# Shaping a helical minibinder against a nuclear transport factor 2 family protein

The target is a nuclear transport factor 2 family protein from the Bacteroidota/Chlorobiota group, possibly one domain of a longer chain.

Target sequence: MQIDNLKIAQQYYEGWETSNKELLNVSPELKFTSPDGNFSGAKDFFDQCWQFSGVKFQNKIFLSGGENVCVKYNFPLPDGTAKPMVEWLTVKEGTITEIQVFYDKN

The binder is an 81-residue helical miniprotein.

Starting sequence: MTEEQKEAIYDFLLYVFRAYENGKAQKGLEGLDKGFARWALKKAEESYEYVKKEYKDDKEKLEFVRKKYEELKKDLEKVLQ

This is the structural model for those sequences.
Amino acid sequence: MQIDNLKIAQQYYEGWETSNKELLNVSPELKFTSPDGNFSGAKDFFDQCWQFSGVKFQNKIFLSGGENVCVKYNFPLPDGTAKPMVEWLTVKEGTITEIQVFYDKN
Amino acid sequence: MTEEQKEAIYDFLLYVFRAYENGKAQKGLEGLDKGFARWALKKAEESYEYVKKEYKDDKEKLEFVRKKYEELKKDLEKVLQ
């Protein structure tokens, strides 16, 4: 009945796809890490990343358990192909507190 | 190339245009991060070449993206000088 961590994660990606920040339920102290950059705090994250909103995440697959939601998707590329990505979200009390992004940089 | 891949090519270019417009709206042209500007210019250029090739017979789509691409290129080359 801890219900909504999957829903929180699904709304997060929907927010990106629809350019609707209100669907991104992230902590003011969000910790974001990726192969290409890290951000500390939601303000820094949105200042650096929100211009990329409107992207379409292809073939999203969610696996959730406890405070964790793992998401696998394909990220579109200029040639019409797509690159696989994995993101690990930590959700505490209905709020995303940490996001780790994994992809092969090659 | 499948029809899905052809649509994905066009959709990606439109996405780059949206990201460019979002960045301008958020920060102003002079306030754009140079890394973002380089990304947008590079991705628009790469994607525009695919669209020209795959949509050579669709004059309406080609004219639309040509106008958008030329505006983006002019602005971002200035930002990156």

The site has two main parts. In one, a helix bearing target D47, Q48, Q51 and F52 runs into the S53–V55 loop, with S19 nearby. In the other, two strands and their connecting loop span P76 to T81.

Initially, binder A8, I9 and F12 in helix 1, with E46, S47 and Y50 in helix 2, meet target P76–G80. Binder Y15, R18, N22, K27, F36 and W39 engage the stretch from target D47 to V55.

All structures and binding outcomes here are computational predictions, and none has been measured. Each variant carries several substitutions in the binder and is compared with the incumbent, the best design up to that point.

## The surfaces around target P78 and F52

The variant F12->R/E46->M/Y50->D is predicted to diminish binding sharply. All three original side chains lie against target P78, and the variant cannot be placed reliably. Two aromatic rings give way to charges, which probably suit the nonpolar proline poorly, and the new aspartate may also repel target D79.

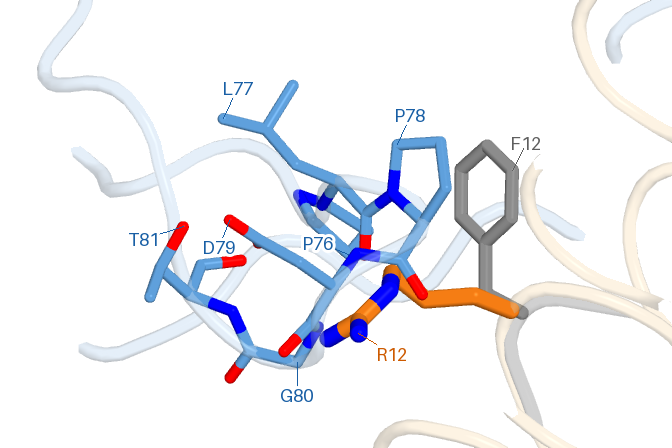
F12->R overlaid on the earlier pose beside target P76–T81, with the old side chain gray, the new one orange and target residues blue. Each close-up shows one of several predicted models, with close polar atoms joined by dashes; the discussion ignores those that don't recur across predictions.

With Y15->H/K27->Y/F36->L, the modelled interaction gets much weaker, and no dependable pose emerges. Binder Y15 normally hydrogen-bonds to the target F52 backbone and covers F52, G54 and V55, while K27 bonds to the D47 backbone and F36 rests against Q51 and F52. The smaller histidine and leucine may leave F52 poorly covered.

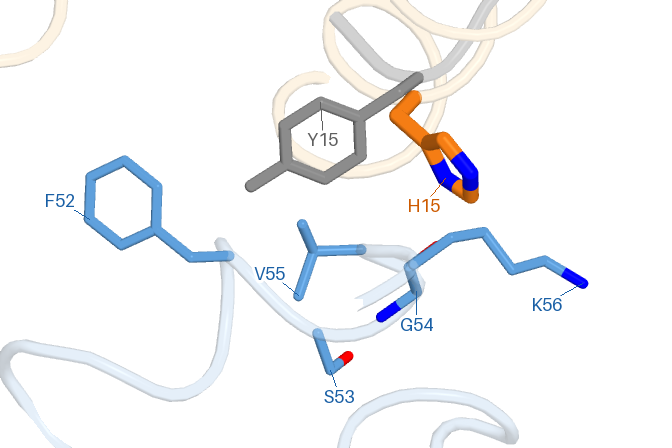
Y15->H overlaid on the earlier pose near target F52–K56.

Predicted affinity falls steeply for I9->V/N22->S/E46->P. The binder adopts a different pose, with position 9 leaving target D79 for W88 and F102. Position 22 loses target Q51 and S53, and position 46 loses P78. A proline within helix 2 may distort it, since proline lacks the backbone NH that a helix uses.

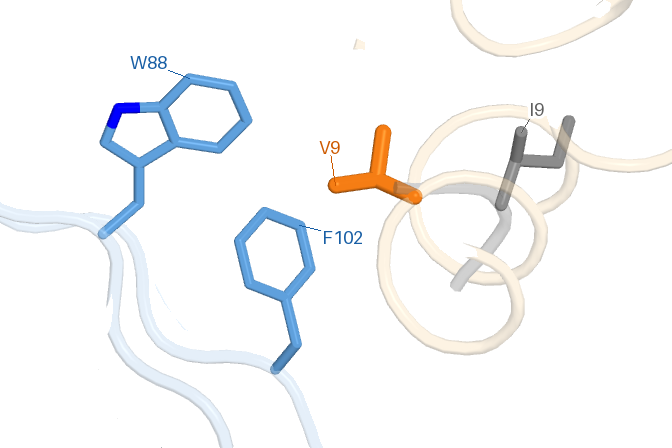
I9->V near target W88 and F102, with the old binder overlaid on the new pose.

## Target S19, the S53 loop and the flanking contacts

N22->R/L32->I/D33->N is predicted to boost binding and becomes the incumbent. Binder R22 gives up the asparagine's contact with target Q51 but keeps the S53 backbone bond, and its longer side chain reaches S19 to pack and hydrogen-bond there. In the binder loop, previously without steady contact at these positions, I32 grazes target Q51 and the N33 backbone bonds to it.

Binder K43 also gains contact with target P78, while R18 and K27 lose their hydrogen bonds. The new polar anchors plausibly outweigh these losses, though no single substitution can be credited.

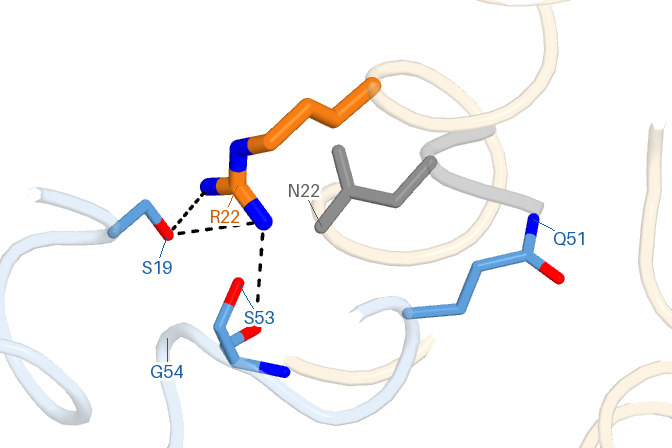
N22->R among target S19, Q51, S53 and G54.

For F12->L/Y15->R/R22->N, predicted affinity decreases greatly, and the binder finds no settled position. The substitutions remove the ring against target P76–P78, the ring against F52 and the arginine reaching S19. Leucine is hydrophobic but may be a poor substitute for a flat aromatic face.

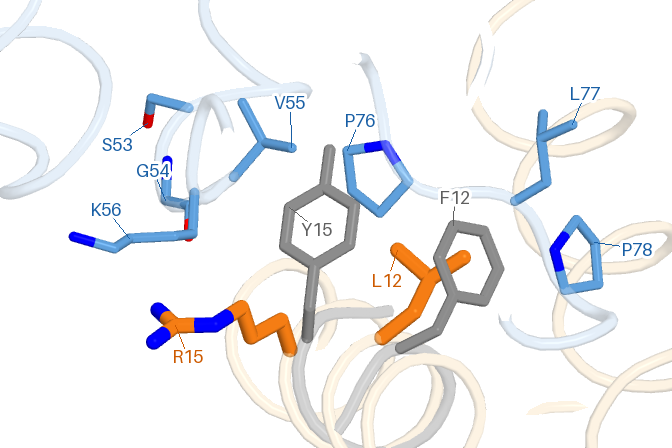
Y15->R and F12->L overlaid on the earlier pose near target S53–K56 and P76–P78.

Q5->Y/F12->M/Y50->N likewise makes the modelled interaction far weaker, leaving its geometry uncertain. In the incumbent, binder Q5 bonds to the target D79 backbone and touches G80, while F12 and Y50 both meet P78. Flexible methionine and small, polar asparagine probably cover this loop less well.

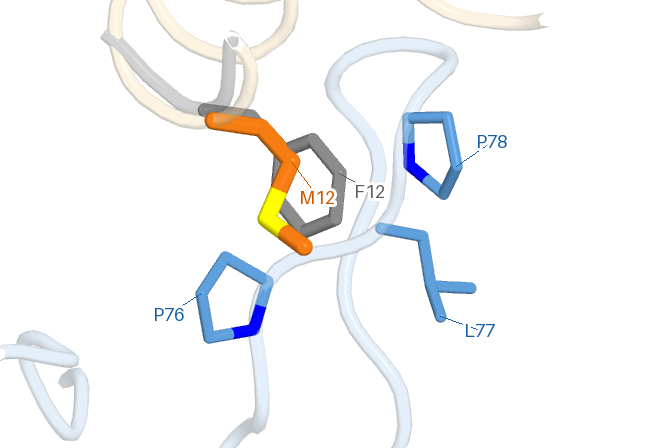
F12->M overlaid on the earlier pose beside target P76, L77 and P78.

Predicted affinity decreases with R22->N/K43->Q. Asparagine loses target S19 and only brushes S53, and glutamine retains just a marginal contact with P78. Both side chains are shorter than those they replace, suggesting that reach matters.

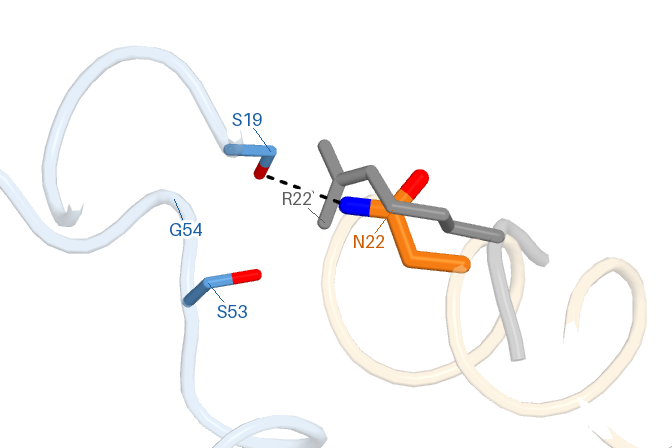
R22->N near target S19, S53 and G54.

Y15->M/S47->I is predicted to reduce binding severely and yields no trustworthy complex. Methionine lacks the ring and hydroxyl that binder Y15 presents to target F52. Binder S47 sits against target P78, where branched isoleucine may be too bulky.

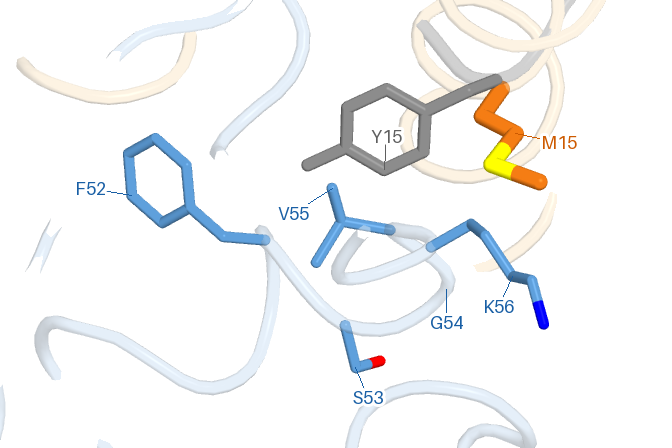
Y15->M overlaid on the earlier pose near target F52–K56.

The modelled interaction weakens greatly under R22->N/A25->E/I32->L, again without a reliable pose. Binder A25 has no steady target contact and I32 only skims target Q51. Because N22 and L32 both occur in the starting design, suspicion falls on the new glutamate or the combination, but the contacts do not settle this.

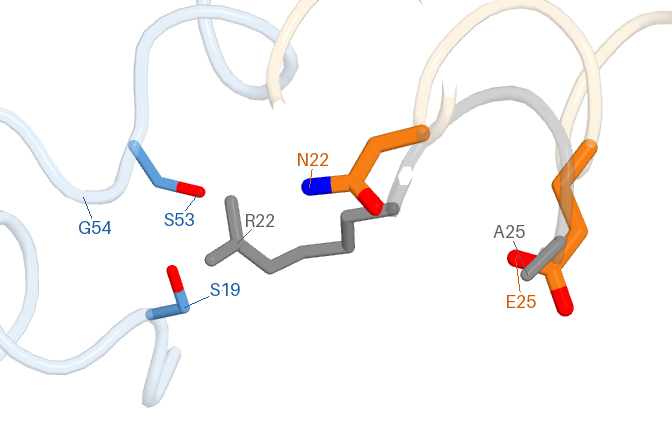
R22->N and A25->E near target S19, S53 and G54.

R22->S/F36->L/S47->D brings a large drop in predicted affinity and no well-defined binding mode. Serine is probably too short to bridge target S19 and S53, leucine offers less surface to Q51 and F52, and aspartate puts a charge where binder S47 meets P78.

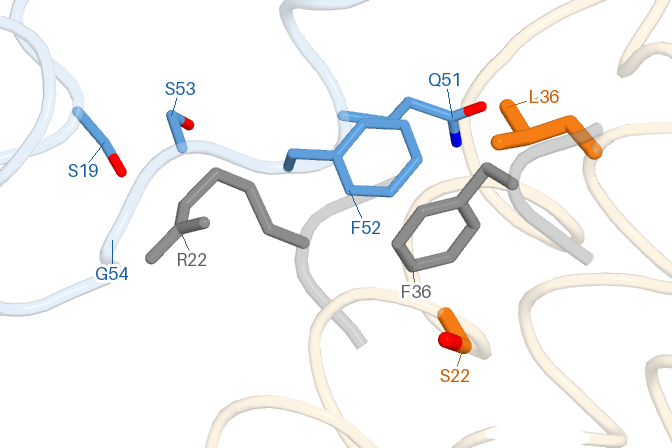
R22->S and F36->L overlaid on the earlier pose near target S19 and Q51–G54.

## Helix 2 and its neighbours in helix 1

With R22->L/W39->F/K43->M, binding is predicted to diminish drastically, and the binder's placement becomes unclear. Leucine cannot make the arginine's side-chain hydrogen bonds, phenylalanine offers target F52 a smaller ring than tryptophan does, and methionine replaces the lysine beside P78. A more uniformly nonpolar set of side chains does not help here.

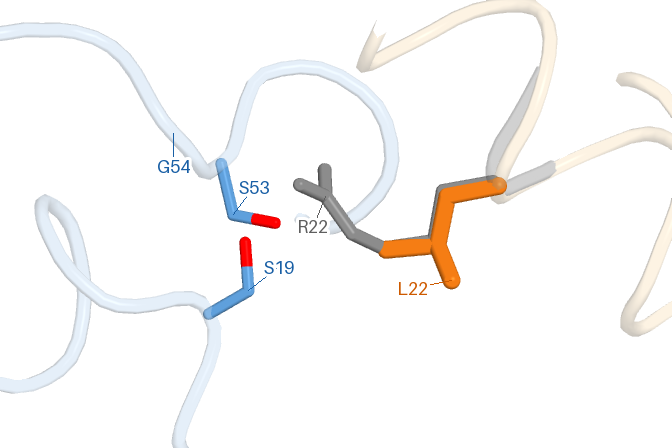
R22->L overlaid on the earlier pose near target S19, S53 and G54.

The modelled interaction gets stronger with G35->N/K43->E, and both substitutions are carried forward. Binder N35 lightly touches target Q48, where glycine made no steady contact. E43 lies against target P78 as lysine did, so that contact tolerates either charge. Binder Y15 stops packing against target F52 but keeps its hydrogen bond. These small shifts do not clearly explain the gain, although replacing glycine may steady helix 2.

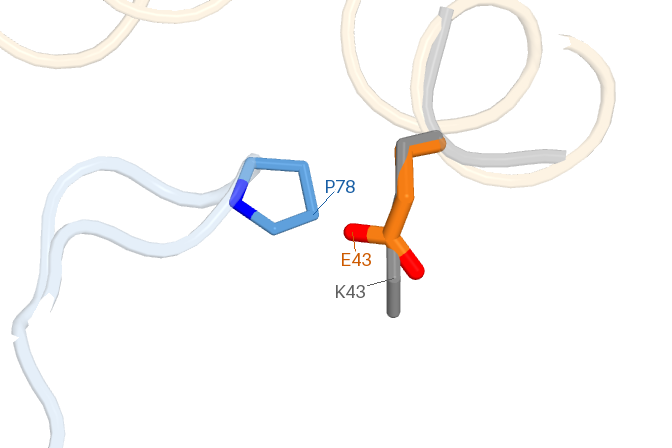
K43->E beside target P78.

F12->M/S47->W is predicted to diminish binding heavily, with no credible pose. Binder F12 and S47 both contact target P78, and removing a ring from one while adding a larger ring to the other does not compensate. Tryptophan may simply crowd the loop.

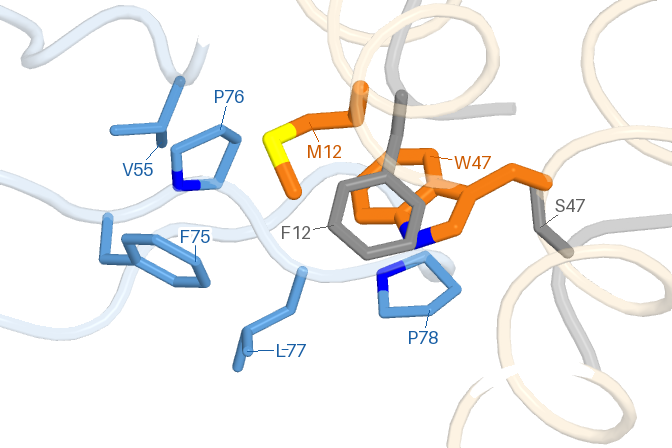
F12->M and S47->W near target V55 and F75–P78.

## The approach to target Q51 and F52

Predicted affinity is far lower for F12->Y/Y15->R/I32->T. Binder Y12 keeps the contacts with target P76–P78, and R15 still meets G54 and V55 but loses the F52 backbone bond. T32 loses the faint contact with Q51. Binder I9 gains target G80, but Q5 and N33 lose hydrogen bonds and R22 no longer packs against S19. The loss of several polar anchors is a plausible cause.

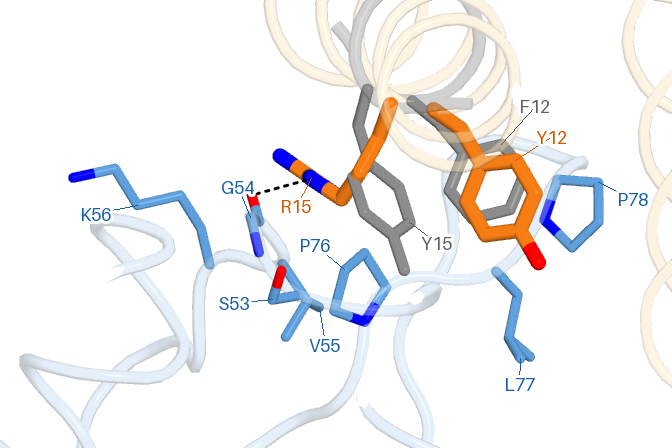
Y15->R and F12->Y near target S53–K56 and P76–P78.

Y15->F/R22->K/N33->R weakens the modelled interaction. Lacking the hydroxyl, binder F15 loses the bond to target F52 and lies against F52, V55 and F75. K22 bonds to target S19 and S53 and touches Q51, while R33 trades the Q51 bond for contact with Q48. Binder R18 and A19 gain hydrogen bonds as Q5 loses its own. Added contacts therefore need not raise predicted affinity.

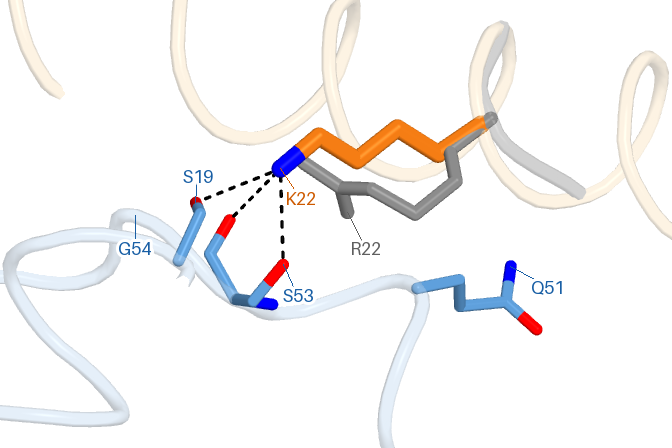
R22->K near target S19, Q51, S53 and G54, with the old binder overlaid on the new pose.

A steep decrease in predicted affinity follows A8->E/Y15->E/A19->R, and no pose can be trusted. Binder A8 sits against target G80 and A19 just reaches Q51 and S53, so long charged replacements may not fit. Glutamate at 15 also removes the tyrosine ring and is poorly suited to bonding with a backbone carbonyl.

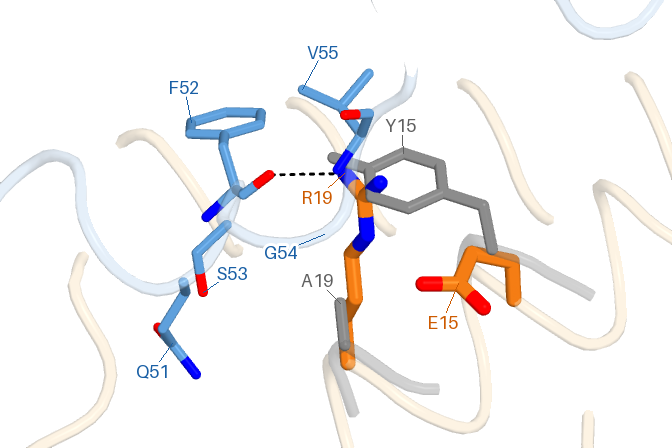
A19->R and Y15->E near target Q51–V55.

Predicted affinity increases with D11->E/G23->S/K27->Y, which becomes the incumbent. Binder S23 and Y27 both nestle against target Q51, which their predecessors scarcely reached, and the binder G31 backbone gains a hydrogen bond to it. Position 11 has no steady target contact before or after. Closer enclosure of Q51 is the likely benefit, and it suggests that K27->Y was not the main liability in its earlier combination.

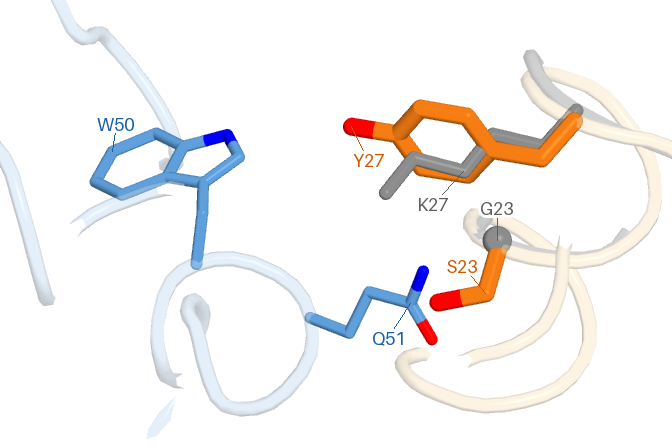
K27->Y and G23->S beside target W50 and Q51.

Y15->F/S23->G/Q26->L makes the modelled interaction much weaker. Binder F15 again gives up the target F52 backbone bond and shifts toward F75. G23 loosens its contact with target Q51, L26 gains only a glancing one, and both G31 and N33 lose their bonds to it. Binder R22 also stops packing against target S19. New bonds from R22 to target S53 and from Y27 to D47 apparently do not compensate.

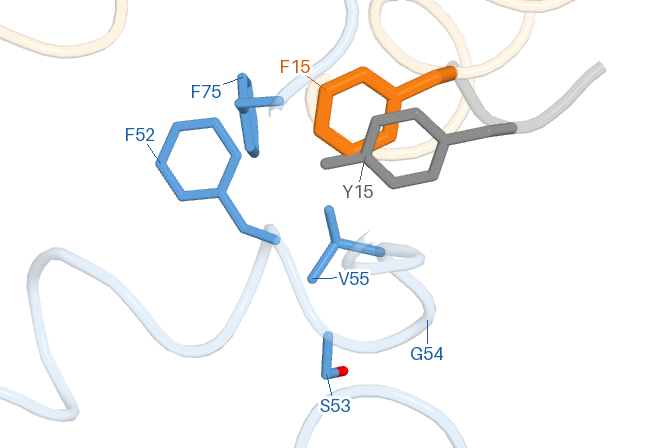
Y15->F near target F52–V55 and F75.

F36->N/W39->K/S47->V is predicted to cause a major loss of binding, with no convincing placement. The two helix 2 rings that meet target F52 become polar side chains, probably stripping it of hydrophobic cover, while valine adds a branch beside P78.

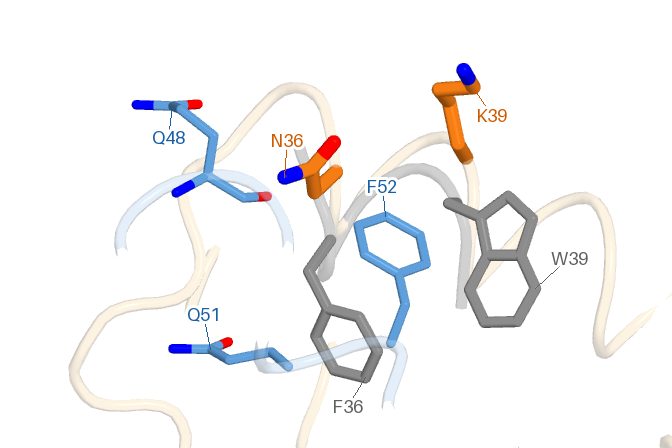
F36->N and W39->K overlaid on the earlier pose near target Q48, Q51 and F52.

## What the target asks of a binder

The best design combines D11->E/N22->R/G23->S/K27->Y/L32->I/D33->N/G35->N/K43->E. Its predicted affinity is far above that of the start, and its interface is modelled with confidence.

Final sequence: MTEEQKEAIYEFLLYVFRAYERSKAQYGLEGINKNFARWALKEAEESYEYVKKEYKDDKEKLEFVRKKYEELKKDLEKVLQ

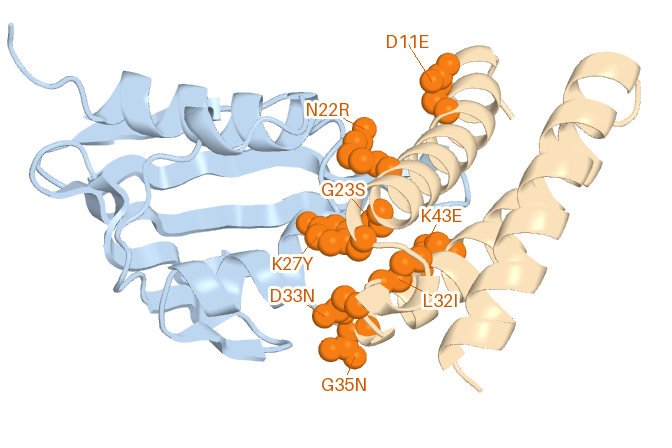
The final complex, with the target pale blue, the binder pale orange and side chains that differ from the start as orange spheres.

Because substitutions always come in groups, preferences at single positions remain inferences. The predictions favor an aromatic core, with binder F12 and Y50 around target P78, and F36 and W39 against target F52. At binder position 15 they favor tyrosine, whose ring covers target G54 and V55 while its hydroxyl can reach the F52 backbone.

Around this core, they favor a long hydrogen-bond donor at binder position 22, preferably arginine, to span target S19 and S53. Target Q51 is best enclosed by binder S23 and Y27 and by the backbones of G31 and N33. Along the target P78–G80 loop, the favored arrangement keeps binder A8 and S47 small, with Q5 bonding to the D79 backbone, I9 beside D79, and E43 and E46 alongside P78.

The predictions argue against shrinking or charging the core aromatics, removing the Y15 hydroxyl, shortening position 22, enlarging position 47 or placing proline within helix 2.